The target was a DUF433 domain-containing protein from Planctomycetia, possibly a single domain of it.

Target sequence: MSTTLETTLVRTPDTCGGRLRIDGTRMTVGHIVWLTRQGLSAEQIVEQHPQRTLGEIHTVLAWYYDHREAFDAEMAEDNECDEAAARQWADKAS

Starting antibody Fv, with the heavy chain (HC) and light chain (LC) each numbered sequentially: VH: EVQLVQSGAEVKKPGASVKVSCKASGFKFTNYRDHWVRQRPGQGLEWIGWIQIYLLFTMFDPKFQGKARITVDASISTAYLELSRLRSDDTAVYYCSRFNLKYWGQGTLVTVSS VL: AVVMTQTPLSLPVTLGQPASISCKSSQSLDEDFGNTQLNWFQQRPGQSPKRLIYLVSNRDSGVPDRFSGSGSGTDFTLKISRVEAEDLGVYYCWQSSHYPATFGQGTKLEIK

Predicted complex (target, then binder):
């Protein structure tokens, strides 16, 4: 018997410019990663966004760490910061 | 230094296909979306679509869905736009672009005429 | 799709005078948790487009400070405080907050 996580991450053409997000929401993976870089714990993120769950936040973070280099470049693109600054920031957060 | 160098001008007949290349240098090839934009003679800019290279995920403006394909060859740091079933109104300059259209190729003129 | 409407489509100017270009979107470009993805481009005759402004109001490196962008929601403006000869060409707004990403029609800045 296999199990799947209840949280799904999606890109759809008509939502958030196709940016990766929690399915059924407008909460992007990039926004959650940004919040953790500002020093927020998963618990603090849920406190600020009470319709989210810890399971959702940890699903996002697990996916992020599996795709970190390429997703950091995507976030740098979306936030208009240079690639070196994004890489340095990601290294500090880990 | 970021550079996007495109293939040369093409002349095609209606019904043919064309494949325009865009060789990237100065950054990691899989970083950033590779966008394609066209400009028909005397007209404005039209966004065609992009590819997110590390996922091989594409998105197209609906009017190009089924007409355009975007592919990559990471071994030579090159992205491609392929257009099929060309018509005379596909005559345009085609641009590749990266980093939310900050960096642009020089453009490739595709002329479709009988 | 989000329609980006630029006005005017043709803008005759006297060198040294200000110029203002409007771009209106059919839907709000503001995002709950992200930046408003609204950019401005300049295209001089025979050249590739050049990005001037990103994220509504930020100038790209090397863009003169006589260019400024502003706006929110559905209404955005590009201003040139004193037009110079090298500013002549076509200007486009572009949004990528909504799929598909869309350009305005262009505004031709030309000598009066």
């Amino acid at each position: 018997m296999s199990t799947t996580l209840e949280t799904t991450l999606v890109r759809t053409p008509d939502t958030c410019g196709g940016r990766l997000r929690i399915d059924g929401t407008r909460m992007t993976v990039g926004h959650i990663v940004w919040l953790t870089r500002q020093g927020l714990s998963a618990e603090q993120i849920v406190e600020q966004h009470p319709q989210r769950t810890l399971g959702e936040i940890h699903t996002v973070l697990a996916w992020y760490y599996d795709h970190r280099e390429a997703f950091d470049a995507e976030m740098a693109e979306d936030n208009e910061c240079d690639e070196a600054a994004a890489r340095q920031w990601a290294d500090k957060a880990s | 230094e970021v550079q996007l160098v495109q293939s040369g001008a093409e002349v095609k007949k209606p019904g043919a296909s064309v494949k325009v290349s865009c060789k990237a240098s100065g950054f990691k090839f899989t970083n950033y979306r590779d966008h394609w934009v066209r400009q028909r003679p005397g007209q404005g800019l039209e966004w065609i679509g992009w590819i997110q290279i590390y996922l091989l995920f594409t998105m197209f403006d609906p009017k190009f869905q089924g007409k355009a394909r975007i592919t990559v060859d990471a071994s030579i740091s090159t992205a491609y736009l392929e257009l099929s079933r060309l018509r005379s109104d596909d005559t345009a300059v085609y641009y590749c672009s990266r980093f939310n259209l900050k960096y642009w190729g020089q453009g490739t003129l595709v002329t479709v005429s009988s | 799709a989000v329609v980006m409407t630029q006005t005017p489509l043709s803008l005759p100017v006297t060198l040294g005078q200000p110029a203002s270009i409007s771009c209106k979107s059919s839907q709000s470009l503001d995002e709950d948790f992200g930046n408003t993805q609204l950019n401005w481009f300049q295209q001089r005759p025979g050249q590739s487009p050049k990005r001037l402004i990103y994220l509504v109001s930020n100038r790209d490196s090397g863009v003169p400070d006589r260019f400024s962008g502003s706006g929110s929601g559905t209404d955005f403006t590009l201003k040139i405080s004193r037009v110079e000869a090298e500013d002549l060409g076509v200007y486009y707004c572009w949004q990528s907050s909504h799929y598909p990403a869309t350009f305005g029609q262009g505004t031709k800045l030309e000598i009066k």

All structures, and the effect of each mutation on binding, were computed rather than measured.

Predicted affinity after mutation of LC Phe33 to Asn was essentially unchanged. The phenyl ring, in CDR-L1, had rested against target His31 and His49, whereas the smaller, polar Asn made no lasting contact. This aromatic packing therefore seemed to contribute little in the starting pose. The starting design remained the template.

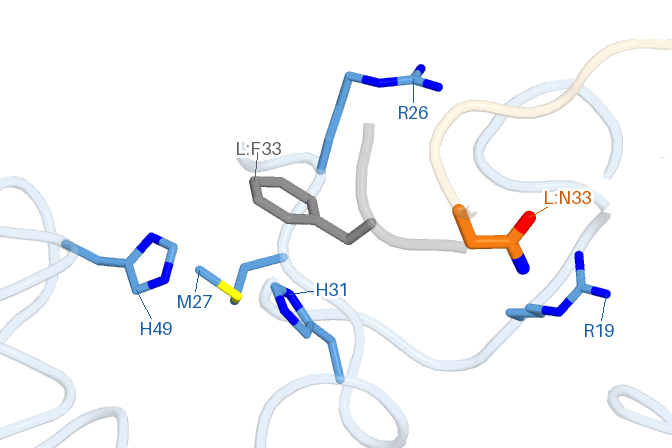
LC Phe33 to Asn is shown with target Arg19, Arg26, Met27, His31 and His49, with the old side chain in gray, the new one in orange and target residues in blue. In every panel, a dashed line is a polar contact in that particular model; some don't hold up in repeat predictions, and the text doesn't count them.

The mutant combining HC Asn31 to His with HC Gln52 to Leu was predicted to grip the target more tightly than before. In CDR-H1, HC Asn31 had touched only target Ala73, while the broader His ring lay across Glu69, Ala70 and Ala73 on a target helix. In CDR-H2, HC Leu52 packed against target Glu74 in place of the hydrogen bond made by Gln. HC Lys28 also stopped packing against target Glu69. Better coverage of the small alanine side chains was a plausible source of the gain, although the mutations were not tested separately. This mutant became the template.

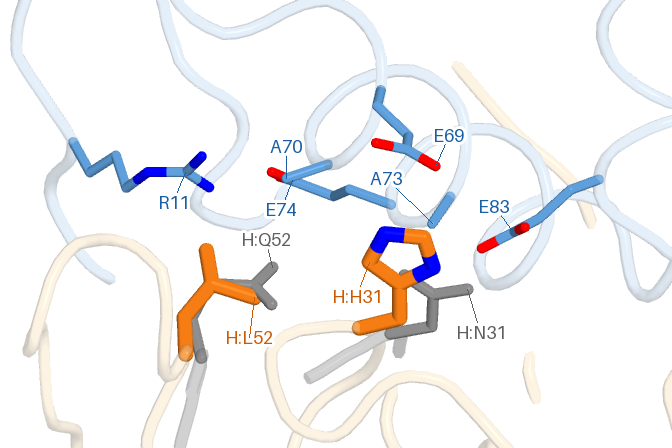
HC Asn31 to His and HC Gln52 to Leu are shown with target Glu69, Ala70, Ala73 and Glu74.

Changing HC Tyr54 to Arg together with LC Leu55 to Trp severely hindered modelled binding. In the template, HC Tyr54 of CDR-H2 lay against target Trp63, His67 and Ala70 and hydrogen-bonded to Glu74, and LC Leu55 of CDR-L2 touched target Glu80. The mutant could not be placed reliably on the target. Arg may have been a poor substitute for a ring on this partly aromatic surface, or Trp may have been too bulky. Neither was kept.

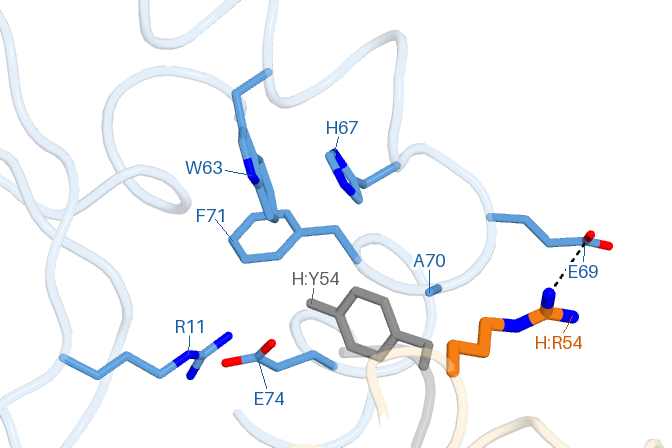
HC Tyr54 to Arg is shown with target Arg11, Trp63, His67, Ala70 and Glu74.

Computed affinity following HC Asn100 to Tyr turned out lower. This CDR-H3 Asn had hydrogen-bonded to target Glu80 and to the backbone of Glu77. Tyr packed against Glu77, bonded to it through its own backbone and formed a hydrogen bond with Asp78, but the Glu80 bond disappeared, as did the packing of neighbouring HC Phe99 on Glu80. The large ring may have disturbed the fit of the loop by more than its new contacts repaid. The template was retained.

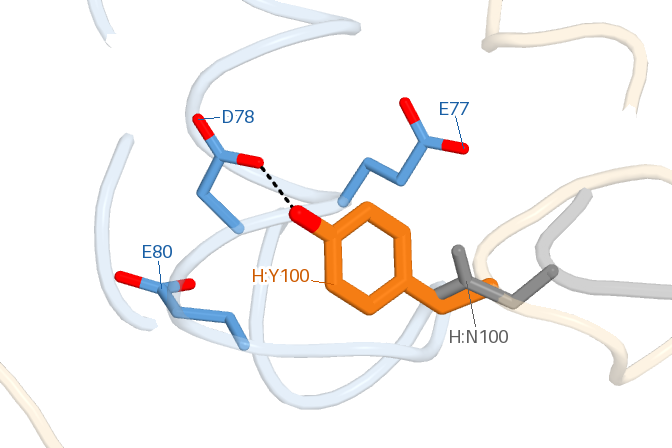
HC Asn100 to Tyr is shown with target Glu77, Asp78 and Glu80.

The HC Arg33 to Lys mutant had a looser predicted hold than the template. HC Arg33, in CDR-H1, formed salt bridges with target Glu74, Glu77 and Asp78, despite lying near the like charge of target Arg11. Lys preserved the bridges to Glu77 and Asp78, along with the packing and backbone hydrogen bond to Glu77, but no longer reached Glu74. Positive charge alone thus appeared insufficient, probably because the longer Arg and its wide guanidinium group could span the whole acidic cluster. Arg was kept.

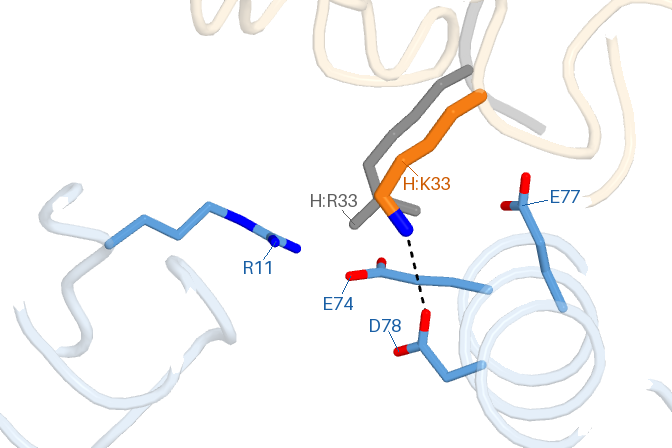
HC Arg33 to Lys is shown with target Arg11, Glu74, Glu77 and Asp78.

Pairing HC Arg33 to Lys with HC Tyr54 to Ile greatly impaired predicted binding, and no dependable pose emerged. Both original side chains had engaged target Glu74. Lys alone had already lost that contact, and Ile had neither a hydroxyl to offer Glu74 nor a flat ring to lay against target Trp63 and His67. Because Lys alone had been less damaging, the loss of HC Tyr54 probably deepened the decline. The mutant was discarded.

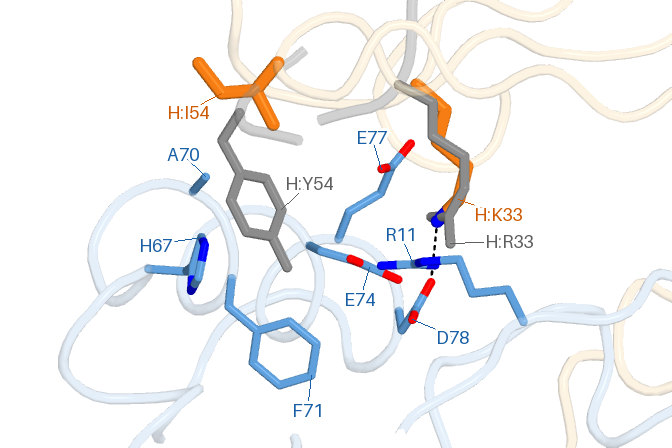
HC Arg33 to Lys and HC Tyr54 to Ile are shown with target His67, Ala70, Glu74, Glu77 and Asp78.

After HC Tyr32 to His and HC Leu52 to Tyr, modelled affinity was far lower. HC Tyr32 of CDR-H1 had covered target Ala73 and Glu77, and HC Leu52 had sat against Glu74. The position of the mutant on the target was uncertain, so its contacts offered no explanation. A smaller, more polar ring at HC 32 could have weakened the packing, while a larger side chain at HC 52 could have crowded the helix. The template stood.

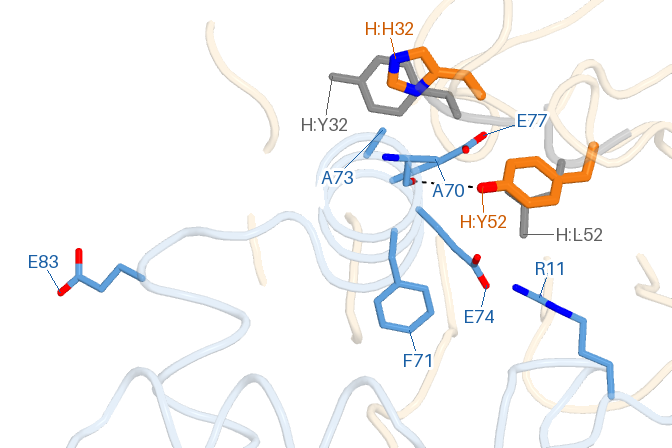
HC Tyr32 to His and HC Leu52 to Tyr are shown with target Ala70, Ala73, Glu74 and Glu77.

The mutant carrying HC Tyr32 to Asn and HC Arg33 to Lys was expected to grip much more loosely than the template. These adjacent residues had both packed against target Glu77, and no trustworthy complex was obtained once they were replaced. The drop exceeded that for Lys alone, suggesting that the short Asn could not stand in for the Tyr ring over target Ala73 and Glu77. Neither mutation was carried forward.

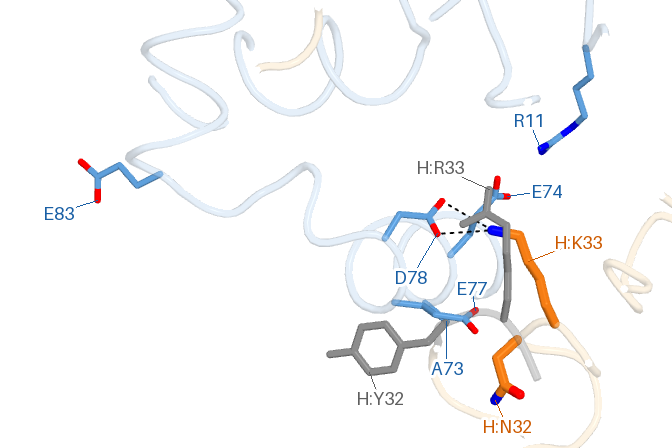
HC Tyr32 to Asn and HC Arg33 to Lys are shown with target Ala73, Glu74, Glu77 and Asp78.

For this binder, LC Tyr99 to Leu was roughly neutral for predicted binding. The CDR-L3 Tyr had leaned on Pro13 in a target loop. Leu maintained that packing, extended it to Gly17 and made a main-chain hydrogen bond with Pro13. LC Ser97 also gained a main-chain bond to target Gly17, and HC Arg33 packed on Glu74. These additions brought no clear benefit, and either a ring or an aliphatic side chain seemed adequate against the proline. The template kept Tyr.

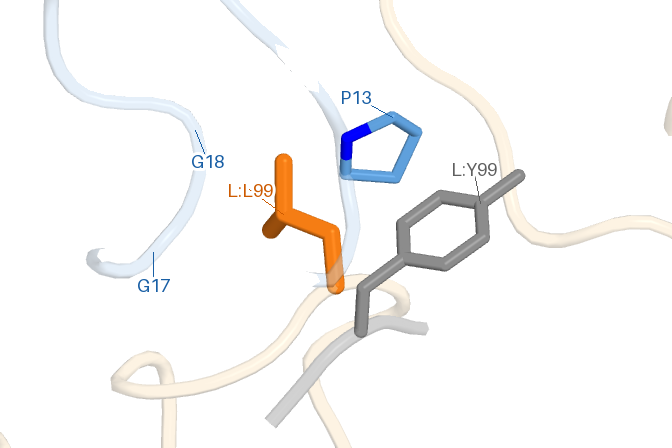
LC Tyr99 to Leu is shown with target Pro13, Gly17 and Gly18.

Computed affinity fell steeply following HC Arg33 to Gln and LC Leu55 to Ile, and the binding mode became uncertain. Neutral Gln could not form the salt bridges that Arg had made with target Glu74, Glu77 and Asp78. This was the likelier cause, given the earlier result with Lys, but a cost from placing the β-branched Ile beside target Glu80 could not be excluded. Both mutations were dropped.

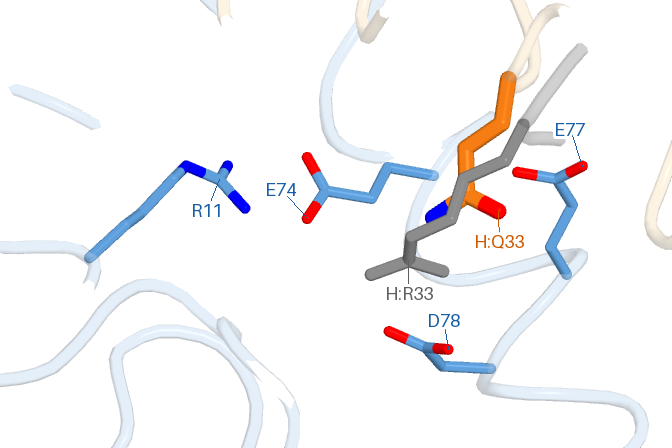
HC Arg33 to Gln is shown with target Arg11, Glu74, Glu77 and Asp78.

With HC Tyr32 to Glu and LC Gly34 to Tyr, the modelled grip was far looser than before. No credible pose was found. Glu removed the ring that had covered target Ala73 and Glu77 and would have brought a negative charge to an already acidic helix. LC Gly34, in CDR-L1, had made no persistent contact, and the effect of Tyr there could not be separated from that of Glu. The template was unchanged.

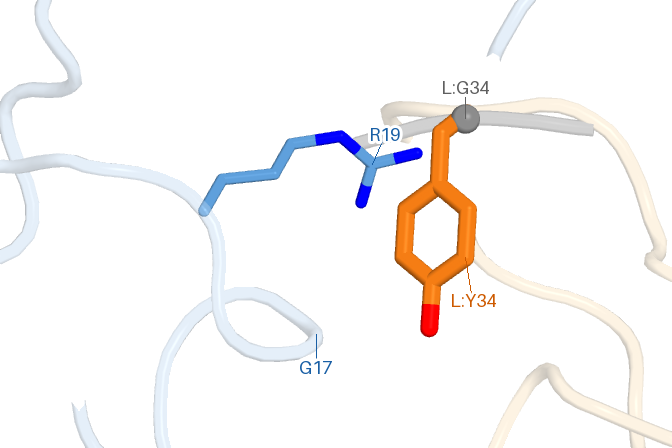
LC Gly34 to Tyr is shown with target Gly17 and Arg19, with the mutant laid onto the template's pose.

Mutation of HC Leu55 to Val helped predicted binding. This CDR-H2 Leu had packed against target Trp63, whereas the shorter Val only grazed Trp63 and Arg11. Its neighbour HC Tyr54, however, gained a hydrogen bond to target Arg11. The benefit was therefore probably indirect, with the smaller side chain letting the adjacent Tyr settle more favorably. This mutant became the template.

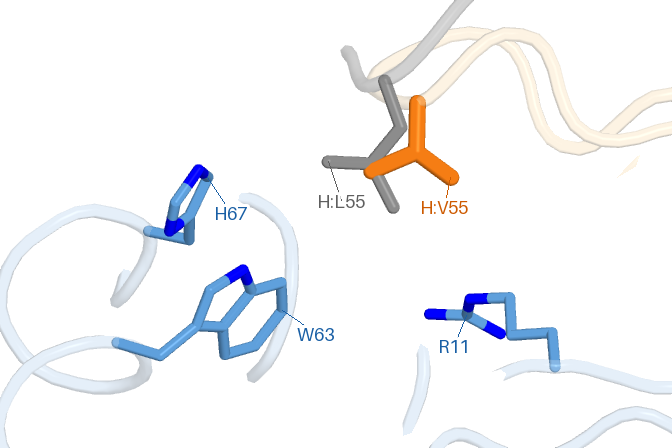
HC Leu55 to Val is shown with target Arg11, Trp63 and His67.

Predicted affinity following HC Asn100 to Ala and LC Gly34 to Leu was higher. The pose shifted, and HC Ala100 held target Glu77 through a backbone hydrogen bond while giving up the contacts Asn had made with Glu80. LC Leu34, where Gly had offered no side chain, packed against target Cys16 and Arg19, and its backbone bonded to Lys92. HC Met59 gained packing on target Gly18 and LC Glu31 on Cys16. Against this, HC Leu52 left target Glu74, LC Leu55 left Glu80, and HC Arg33 came near the like charge of target Arg19. The new CDR-L1 packing, the smaller CDR-H3 residue or both may have favored this arrangement. Both mutations entered the template.

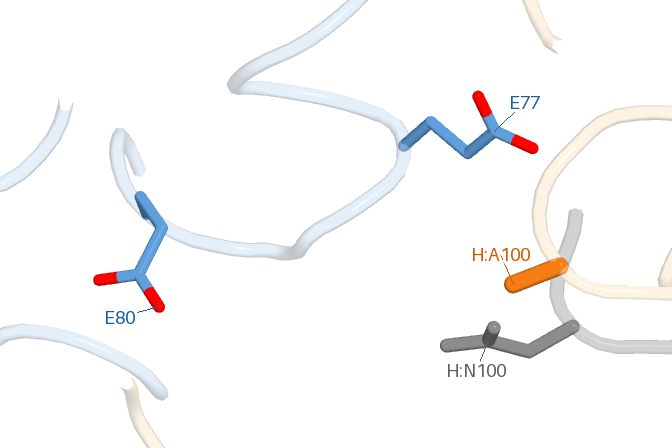
HC Asn100 to Ala is shown with target Glu77 and Glu80.

The mutant reverting HC His31 to Asn and HC Ala100 to Asn had a looser computed grip than the template. HC Asn31 touched only target Ala73, losing the contacts of His with Glu69 and Ala70. HC Asn100 recovered its hydrogen bond to target Glu80, which evidently did not compensate. The result was consistent with a preference for His at HC 31, but did not distinguish it from a preference for Ala at HC 100. Both template residues were retained.

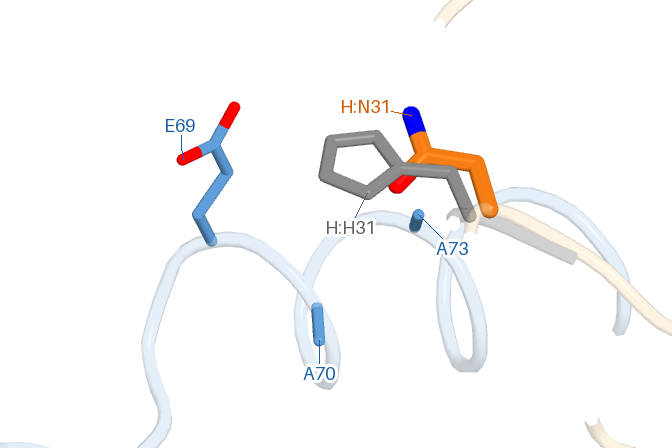
HC His31 to Asn is shown with target Glu69, Ala70 and Ala73.

Changing LC Phe33 to Tyr neither clearly helped nor hindered modelled binding. In the shifted pose, Phe lay against target Arg26, Met27, His31 and His49, with a backbone hydrogen bond to Thr28. Tyr reproduced these contacts, and its hydroxyl found no additional partner. Phe was kept.

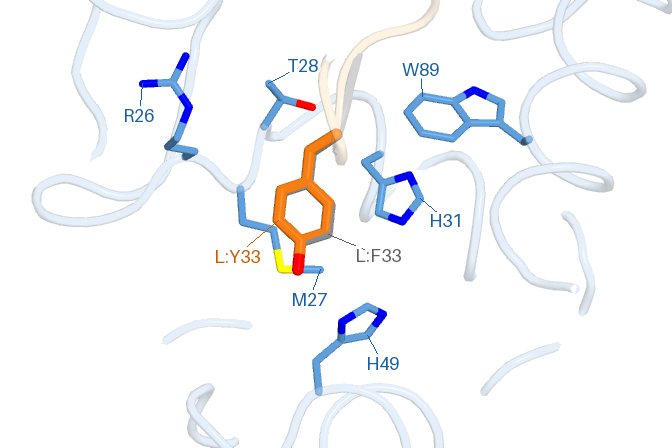
LC Phe33 to Tyr is shown with target Arg26, Met27, Thr28, His31 and His49.

The best design overall carried HC Asn31 to His, HC Gln52 to Leu, HC Leu55 to Val, HC Asn100 to Ala and LC Gly34 to Leu. It was predicted to bind far better than the starting design, with a confidently modelled interface.

Final sequence: VH: EVQLVQSGAEVKKPGASVKVSCKASGFKFTHYRDHWVRQRPGQGLEWIGWILIYVLFTMFDPKFQGKARITVDASISTAYLELSRLRSDDTAVYYCSRFALKYWGQGTLVTVSS VL: AVVMTQTPLSLPVTLGQPASISCKSSQSLDEDFLNTQLNWFQQRPGQSPKRLIYLVSNRDSGVPDRFSGSGSGTDFTLKISRVEAEDLGVYYCWQSSHYPATFGQGTKLEIK

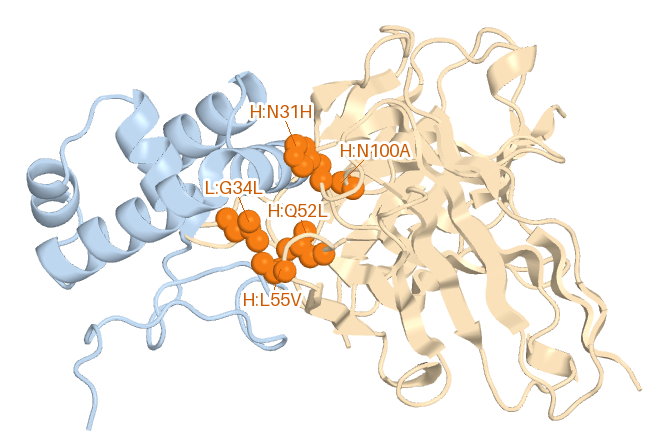
The whole final complex is shown with the target in pale blue, the binder in pale orange and the side chains that differ from the start as orange spheres.

Taken together, the predictions favored a binder anchored on the target's acidic helix, with Arg at HC 33 spanning Glu74, Glu77 and Asp78. They also favored rings around this anchor: His at HC 31 over target Glu69, Ala70 and Ala73, Tyr at HC 32 over Ala73 and Glu77, and Tyr at HC 54, packing on Trp63 and His67 while hydrogen-bonding to Arg11 and Glu74. The evidence for these rings came from paired mutations and was less direct. Compact side chains suited HC 55 and probably HC 100, and Leu at LC 34 offered packing against target Cys16 and Arg19. LC 33 and LC 99 were more tolerant, accepting Phe or Tyr and Tyr or Leu, respectively. The changes to avoid, by these predictions, were shortening or neutralizing HC Arg33, replacing HC Tyr32 or HC Tyr54, and placing a bulky ring at HC 100.